Engineer: The site on ribonuclease VapC mixes hydrophobic patches with acidic and basic side chains. How does a minibinder cover the greasy parts while accommodating the charges around them?

The target sequence is MDKGGEGEKPKVVVDASVAVKWVIPGEPWEEQAVALKDMVVSGEVEAYAPQLIMYEVASVILKAVLRGILKPSRGAEALRAFKDLGISIQAFDWDCAAEDLAAALETGLTIYDSVYLHLSRRLNCRLVTADGELEEKGRNVAEIVLLGDLKLQR

The starting binder, 65 residues long, is MKNLTEEEFFDKLSEVHLKPFLKKYGDNPELVKVYKEAAKKYKGTFEALFQPDIEVAKKIKELKK

Backbone model:
């Protein structure tokens, strides 16, 4: 088989609600989350996220450490392991922040959720999220897919 | 998840990651072998969740050459 269609891979923005399911067991839709991770690692899907995702994942990991589930060194290990996934982390500037404010005002979502909506629009690709409120309030601003509705056909 | 030992945490998490891999590639013994060898090599670490898929992706690319 030749490699026709290279550079036409589907692109998605992922948020922390999806990413945390890769490193915390027992979450709803964890099978769908991992299937998406497999597609990202295999190169079948290009995944993008704002720098904010790193802090959101770190916050979840910090809570697991403070609850005694993970040792502190394991928390750092978890965060470093994300480097191997190949998620393309997108930088921000003050113009991006202004657009995020506009999106938050339009949708009633937080500024933090609006960062994901704006990135999805800027990259012209779908946002995959496990957050139903984000999908509900953001659906008129960006193309959003709930993780549980994501069809991962071979 | 409360009261899990660290070992139990990683065992549960490894099961979560193995299931979708087997669903997609479980009929290919060569890819299953690559996955399981990597998972054993990194057992008990977060790398065990991502590195097996990376090694499988490399193997698939080799086979398509």
């Amino acid at each position: 088989m030749d490699k026709g269609g290279e550079g036409e891979k589907p692109k998605v923005v992922v948020d922390a609600s999806v990413a945390v399911k890769w490193v915390i067991p027992g979450e709803p839709w964890e099978e769908q989350a991992v299937a998406l991770k497999d597609m990202v690692v295999s190169g079948e899907v290009e995944a993008y996220a704002p720098q904010l995702i790193m802090y959101e994942v770190a916050s979840v990991i910090l809570k697991a450490v403070l609850r005694g589930i993970l040792k502190p060194s394991r928390g750092a290990e978890a965060l470093r392991a994300f480097k191997d996934l190949g998620i393309s982390i997108q930088a921000f500037d003050w113009d991006c922040a202004a657009e995020d404010l506009a999106a938050a005002l339009e949708t009633g979502l937080t500024i933090y959720d609006s960062v994901y909506l704006h990135l999805s629009r800027r990259l012209n690709c779908r946002l995959v999220t496990a957050d139903g409120e984000l999908e509900e309030k953001g659906r008129n601003v960006a193309e959003i897919v709930l993780l549980g509705d994501l069809k991962l056909q071979r | 998840m409360k009261n899990l030992t660290e070992e139990e945490f990683f065992d549960k998490l490894s099961e979560v990651h193995l299931k979708p891999f087997l669903k997609k590639y479980g009929d290919n013994p060569e890819l299953v072998k690559v996955y399981k060898e990597a998972a054993k090599k990194y057992k008990g670490t977060f790398e065990a969740l991502f590195q097996p898929d990376i090694e499988v992706a490399k193997k698939i690319k080799e086979l398509k050459k």

Analyst: It sets its first and third helices against a mostly helical surface. Every complex here is modelled, so structures and binding outcomes alike are predictions rather than measurements.

Engineer: Compared with the starting design, does Gly44Asp improve binding?

Analyst: No, predicted binding is on a par. This binder loop residue hydrogen bonds to target Arg74 through its backbone, which aspartate does too. The added charge brings no salt bridge, and binder Ile54 loses contact with target Val41.

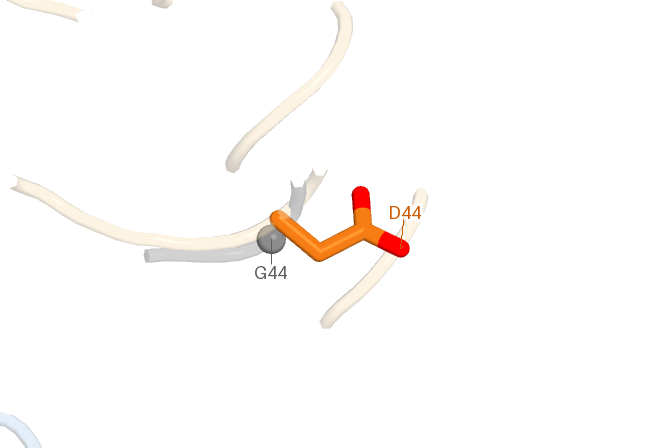
Gly44Asp, with the old side chain gray and the new one orange; target residues, blue in close-ups, are too distant to appear here. The close-ups each come from a single predicted structure, whose polar contacts are dashed; the discussion ignores those that don't recur across predictions.

Engineer: Would His17Ser disrupt binding?

Analyst: Yes, severely, according to the prediction. From the binder's first helix, histidine hydrogen bonds to the target's Trp22 backbone and Lys37, and lies against both residues and Val34. Serine is probably too short to do the same, though the mutant cannot be placed reliably enough to read its contacts.

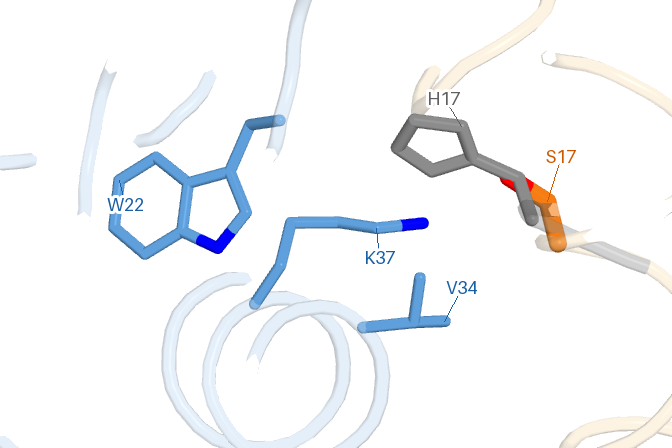
His17Ser beside target Trp22, Val34 and Lys37.

Engineer: With Phe46Leu, would the binder hold on more firmly?

Analyst: No, it is expected to hold far less firmly. This third-helix ring sits among target Val23, Leu70, Arg74, Glu77 and Ala78. Leucine is also hydrophobic, so the ring's size and flat shape may be what matters. That is an inference, since the mutant's binding position is uncertain.

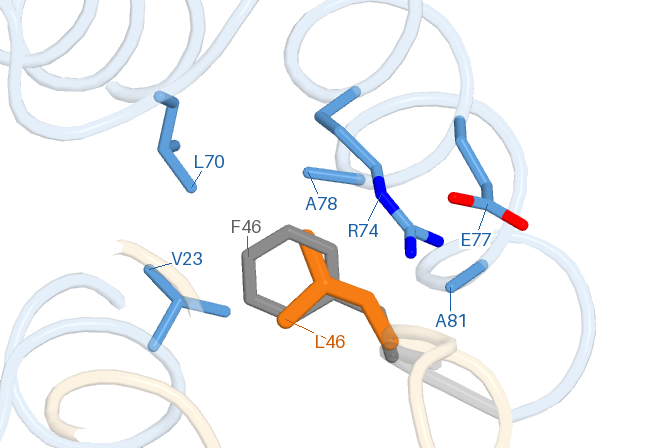
Phe46Leu among target Val23, Leu70, Arg74, Glu77, Ala78 and Ala81.

Engineer: Does the Tyr25Glu mutant bind better than the running best?

Analyst: No, computed binding is much the same. The first-helix tyrosine only grazes target Glu44, and glutamate finds no lasting partner. Binder Glu6 gains contacts with target Lys71, and binder Phe10 with target Leu70, without evident benefit. The starting design remains the running best.

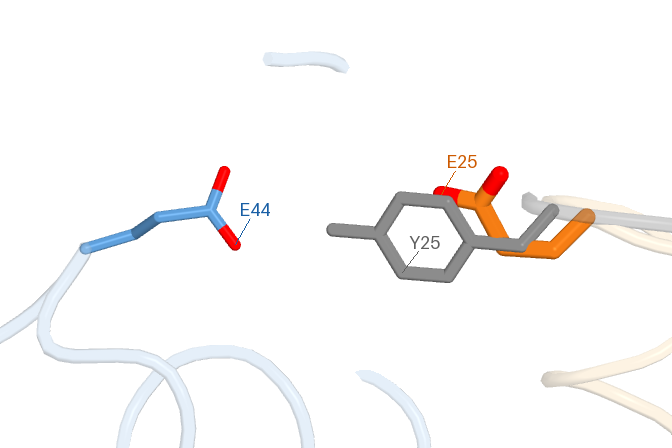
Tyr25Glu near target Glu44.

Engineer: Would Pro20Val disrupt binding?

Analyst: No, it greatly enhances predicted binding, and the edit is carried forward. Both residues rest on target Glu31, Val34 and Ala35, so the local partners don't explain the gain. Proline lacks a backbone amide hydrogen and tends to distort helices, so valine may let the first helix sit better. Elsewhere, binder Glu6 gains a hydrogen bond to the target's Lys71 backbone, while binder Val16 and Thr45 reach target Glu31 and Glu77, respectively.

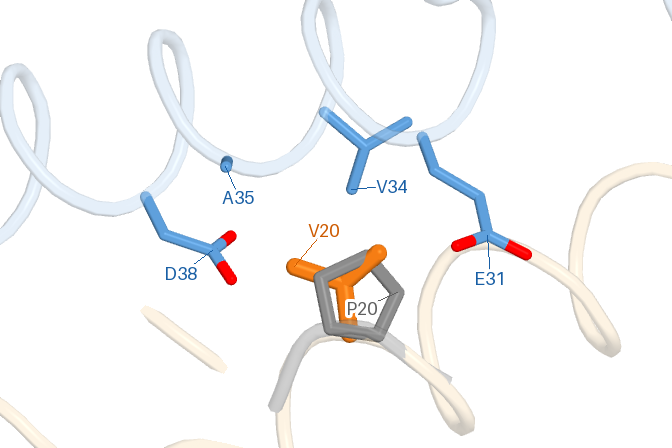
Pro20Val with target Glu31, Val34, Ala35 and Asp38.

Engineer: Would adding Asp53Thr give a firmer hold?

Analyst: Yes, the modelled hold is firmer, and this edit stays too. The third-helix aspartate forms a salt bridge with target Lys37 and touches Val41, but lies near the target's negative Asp38. Threonine hydrogen bonds to Lys37 and rests against Asp38, while binder Phe50 gains contact with target Val23. Relief of charge repulsion plausibly outweighs the lost salt bridge.

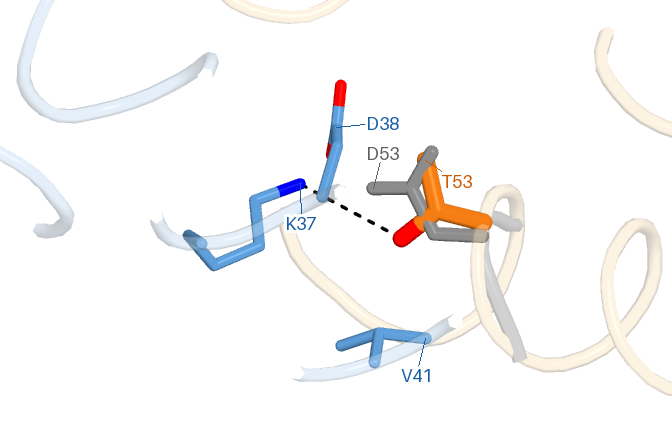
Asp53Thr with target Lys37, Asp38 and Val41.

Engineer: Against that new running best, does Lys2Glu improve binding?

Analyst: No, the two are predicted to be level. Lysine in the binder's opening loop has no stable partner, and glutamate merely brushes target Ile69. The charge reversal probably lies too far out to matter.

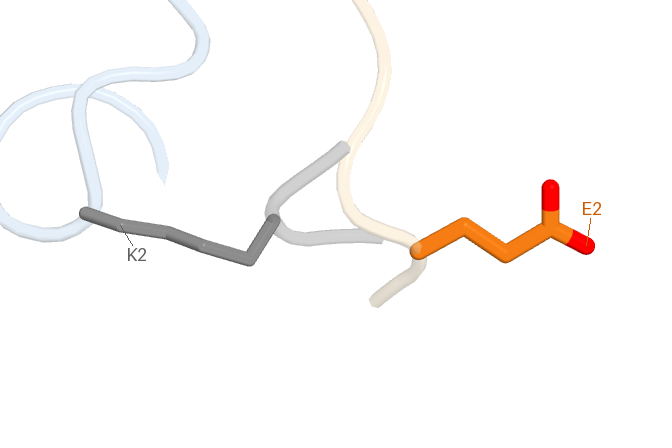
Lys2Glu, with the old binder laid onto the new pose and no target residue near enough to draw.

Engineer: Would Glu6Ala disturb binding?

Analyst: Yes, predicted binding weakens. This first-helix glutamate forms a salt bridge with target Arg74, hydrogen bonds to the Lys71 backbone and leans on Leu70. Alanine, short and uncharged, keeps none of that, which likely explains the decline. Binder Leu49 also loses contact with target Val23.

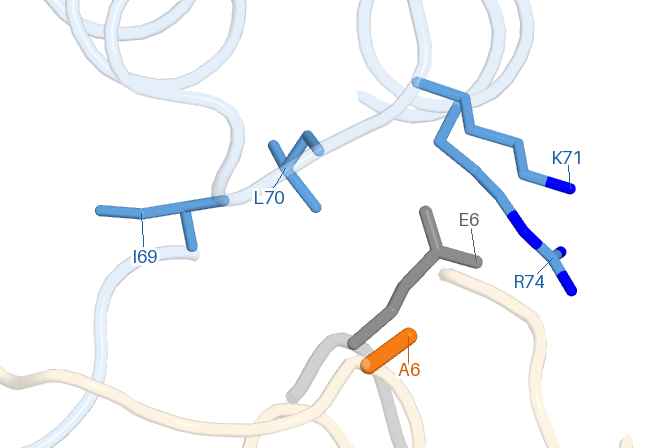
Glu6Ala with target Ile69, Leu70, Lys71 and Arg74.

Engineer: Would Lys12Ile tighten the binder's grip?

Analyst: No, the expected grip is about as firm as before. Either first-helix side chain lies against target Pro25. Lysine's hydrocarbon stem apparently serves as well as isoleucine there.

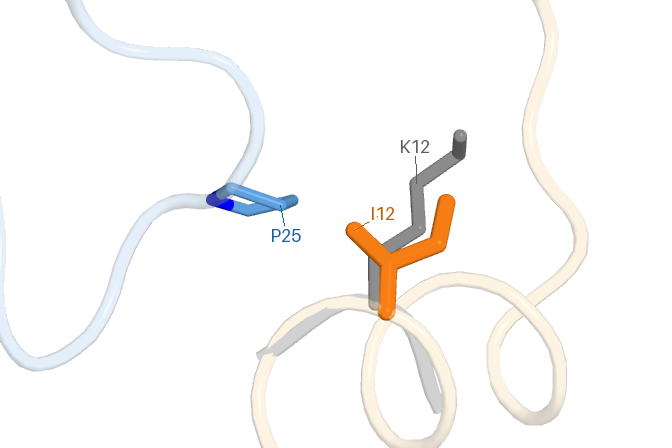
Lys12Ile beside target Pro25.

Engineer: Does Glu6Val improve on the running best?

Analyst: No, computed binding declines sharply. Valine only skims target Ile69 and cannot replace glutamate's polar bonds to target Lys71 and Arg74. Binder Phe46 also loses its backbone hydrogen bond to target Glu77. Alanine and valine both lack the carboxylate, and valine's poorer fit to helices may add to the cost.

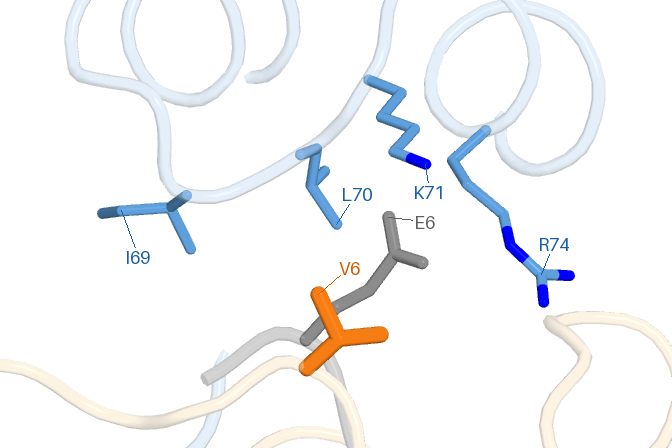
Glu6Val with target Ile69, Leu70, Lys71 and Arg74.

Engineer: Would Phe10Leu disrupt binding?

Analyst: No, modelled binding looks undisturbed. The first-helix ring lies against target Arg74, which leucine hardly reaches. That contact seems to contribute little, so the same substitution can be costly at binder position 46 and harmless here.

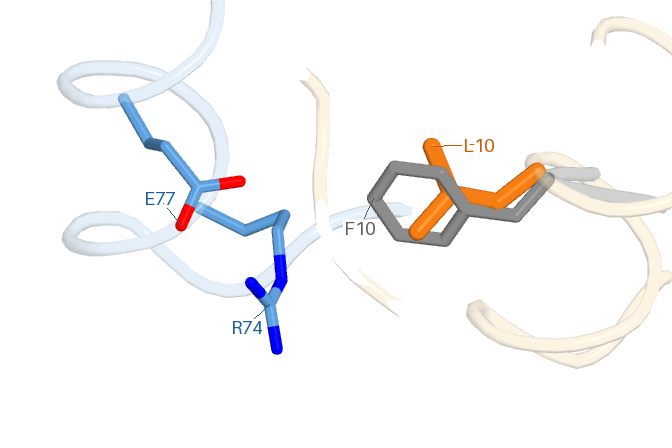
Phe10Leu near target Arg74 and Glu77.

Engineer: With Lys23Met, would the binder hold more firmly?

Analyst: No, it is predicted to hold about equally well. The first-helix lysine's salt bridge to target Glu31 gives way to a faint touch, and binder Leu49 slips off target Val23. Water competes for such charges, which may be why this bridge is dispensable.

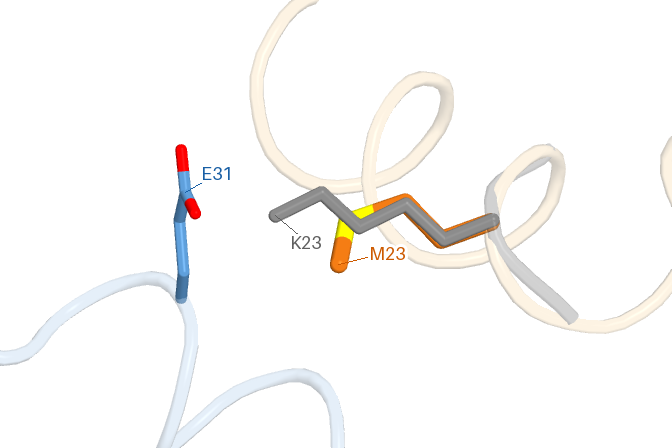
Lys23Met beside target Glu31.

Engineer: Is binding improved in the Leu4Ile mutant?

Analyst: No, it is on a par in the prediction. Both isomers only brush target Ile69 from the binder's opening loop, so moving the branch changes little at the interface.

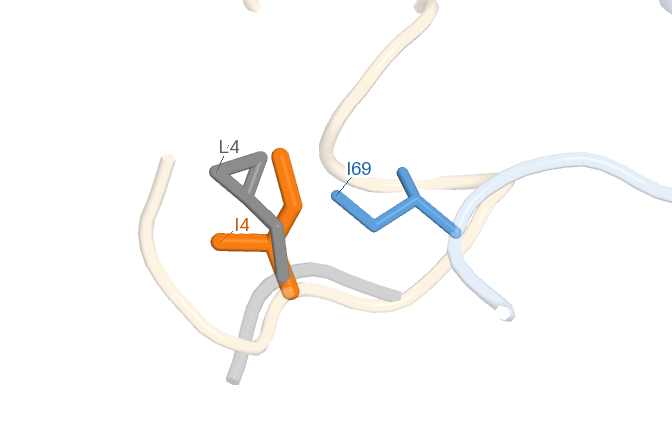
Leu4Ile near target Ile69.

Engineer: Would His17Ile upset binding?

Analyst: Yes, the predicted loss is large. Isoleucine keeps contact with target Val34 but gives up the packing on Trp22 and the hydrogen bonds to Trp22 and Lys37. Binder Leu13 leaves target Val23 and Ile24, and binder Glu6 loses its bond to target Lys71. New contacts from binder Val16 and Phe50 don't compensate. Taken with serine, this suggests the position needs both reach and hydrogen bonding.

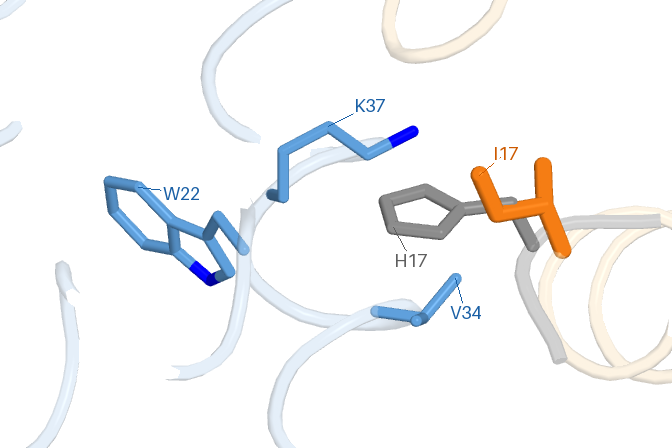
His17Ile with target Trp22, Val34 and Lys37.

Engineer: Would Phe46Ile make the hold firmer?

Analyst: No, the computed hold is much weaker. Isoleucine still touches target Glu77 and Ala78, but loses Val23, Leu70, Arg74 and the backbone hydrogen bond to Glu77. Binder Met1, Thr45 and Phe50 lose contacts as well. Neither aliphatic replacement appears able to fill the space the ring spans.

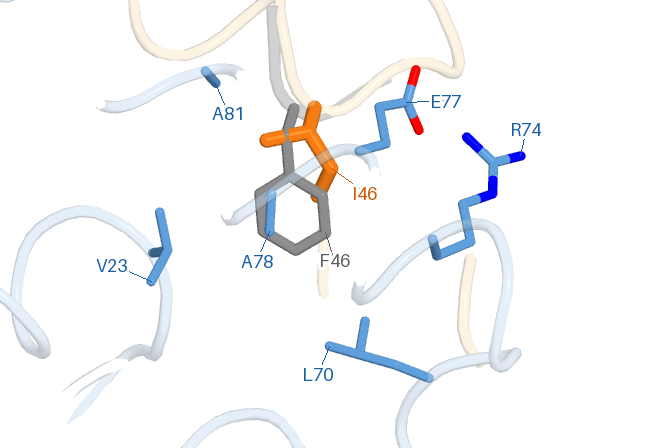
Phe46Ile among target Val23, Leu70, Arg74, Glu77, Ala78 and Ala81.

Engineer: Compared with the running best, does Glu47Pro improve binding?

Analyst: Yes, predicted binding improves, and the edit is kept. Glutamate scarcely touches target Ala81, whereas proline settles against target Glu77. Binder Thr45 loses its contact with Glu77, and binder Glu6 gains packing on target Lys71. Removing a negative charge near Glu77 may help. This position is also near the start of the third helix, where proline fits more easily than within a helix, as at binder position 20.

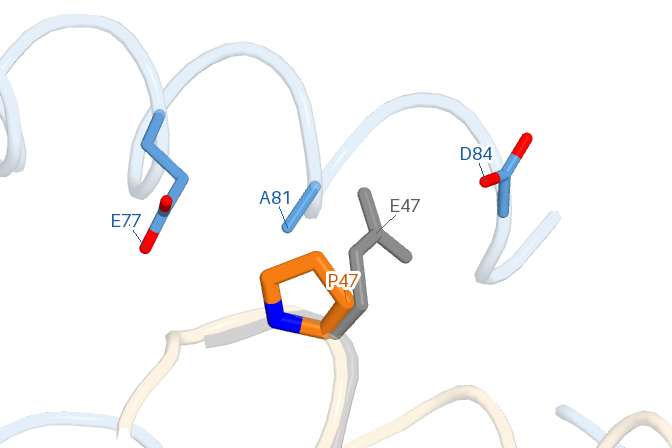
Glu47Pro with target Glu77, Ala81 and Asp84.

Engineer: Would Phe50Lys disrupt binding?

Analyst: Yes, binding is expected to weaken. The third-helix ring nestles among target Trp22, Val23, Lys37, Ala81, Phe82 and Leu85. Lysine instead lies against target Val41 and Asp84, hydrogen bonding to the latter's backbone. Binder Val16 and Thr53 gain contacts, but binder Glu6, Leu13 and His17 lose some. Vacating a largely hydrophobic pocket is the likely cost.

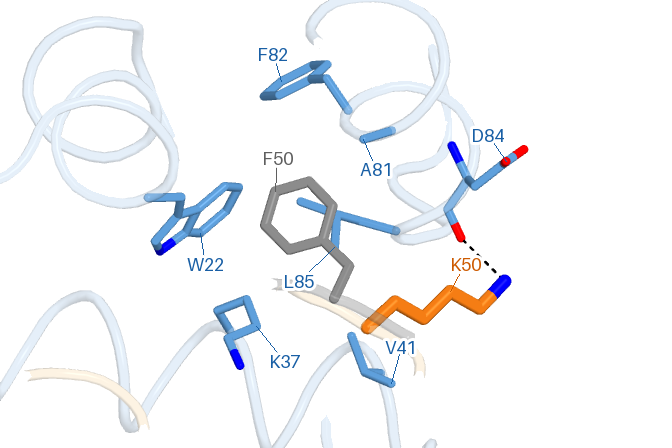
Phe50Lys with target Trp22, Lys37, Val41, Ala81, Phe82, Asp84 and Leu85.

Engineer: With Phe9Trp, would the binder hold on more firmly?

Analyst: No, about as firmly in the model. On the first helix, tryptophan keeps the contacts with target Ile24, Pro25, Ile69 and Leu70, adding Ala64 and a hydrogen bond to the Val23 backbone. The contacts don't explain why this brings no gain.

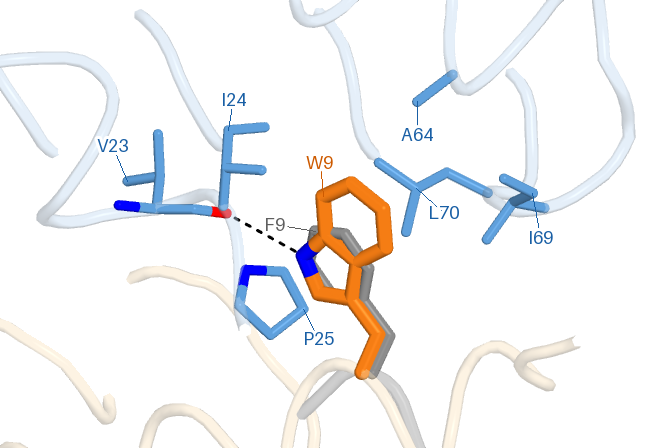
Phe9Trp among target Val23, Ile24, Pro25, Ala64, Ile69 and Leu70.

Engineer: Which design is best overall?

Analyst: The one carrying Pro20Val, Asp53Thr and Glu47Pro, which is predicted to bind far better than the start, with a confidently modelled interface.

Its sequence is MKNLTEEEFFDKLSEVHLKVFLKKYGDNPELVKVYKEAAKKYKGTFPALFQPTIEVAKKIKELKK

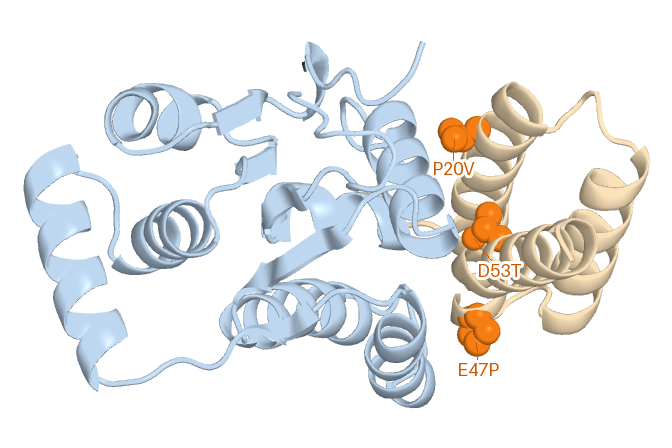
The whole final complex, with the target pale blue, the binder pale orange and the side chains that differ from the start as orange spheres.

Engineer: So what does this target want from a binder?

Analyst: The predictions favor phenylalanine at binder positions 46 and 50 to fill the hydrophobic pockets. They also favor two polar anchors: binder His17, bonding to target Trp22 and Lys37, and binder Glu6, bonding to target Lys71 and Arg74. Around these, they prefer valine to proline at binder position 20, and uncharged residues beside two target acids, with binder Thr53 at Asp38 and binder Pro47 at Glu77.

They argue against aliphatic replacements at binder position 46, lysine at 50, and stripping the polar bonds from 6 or 17. Binder positions 2, 4, 9, 10, 12, 23, 25 and 44 tolerate the edits tried, with no clear predicted gain.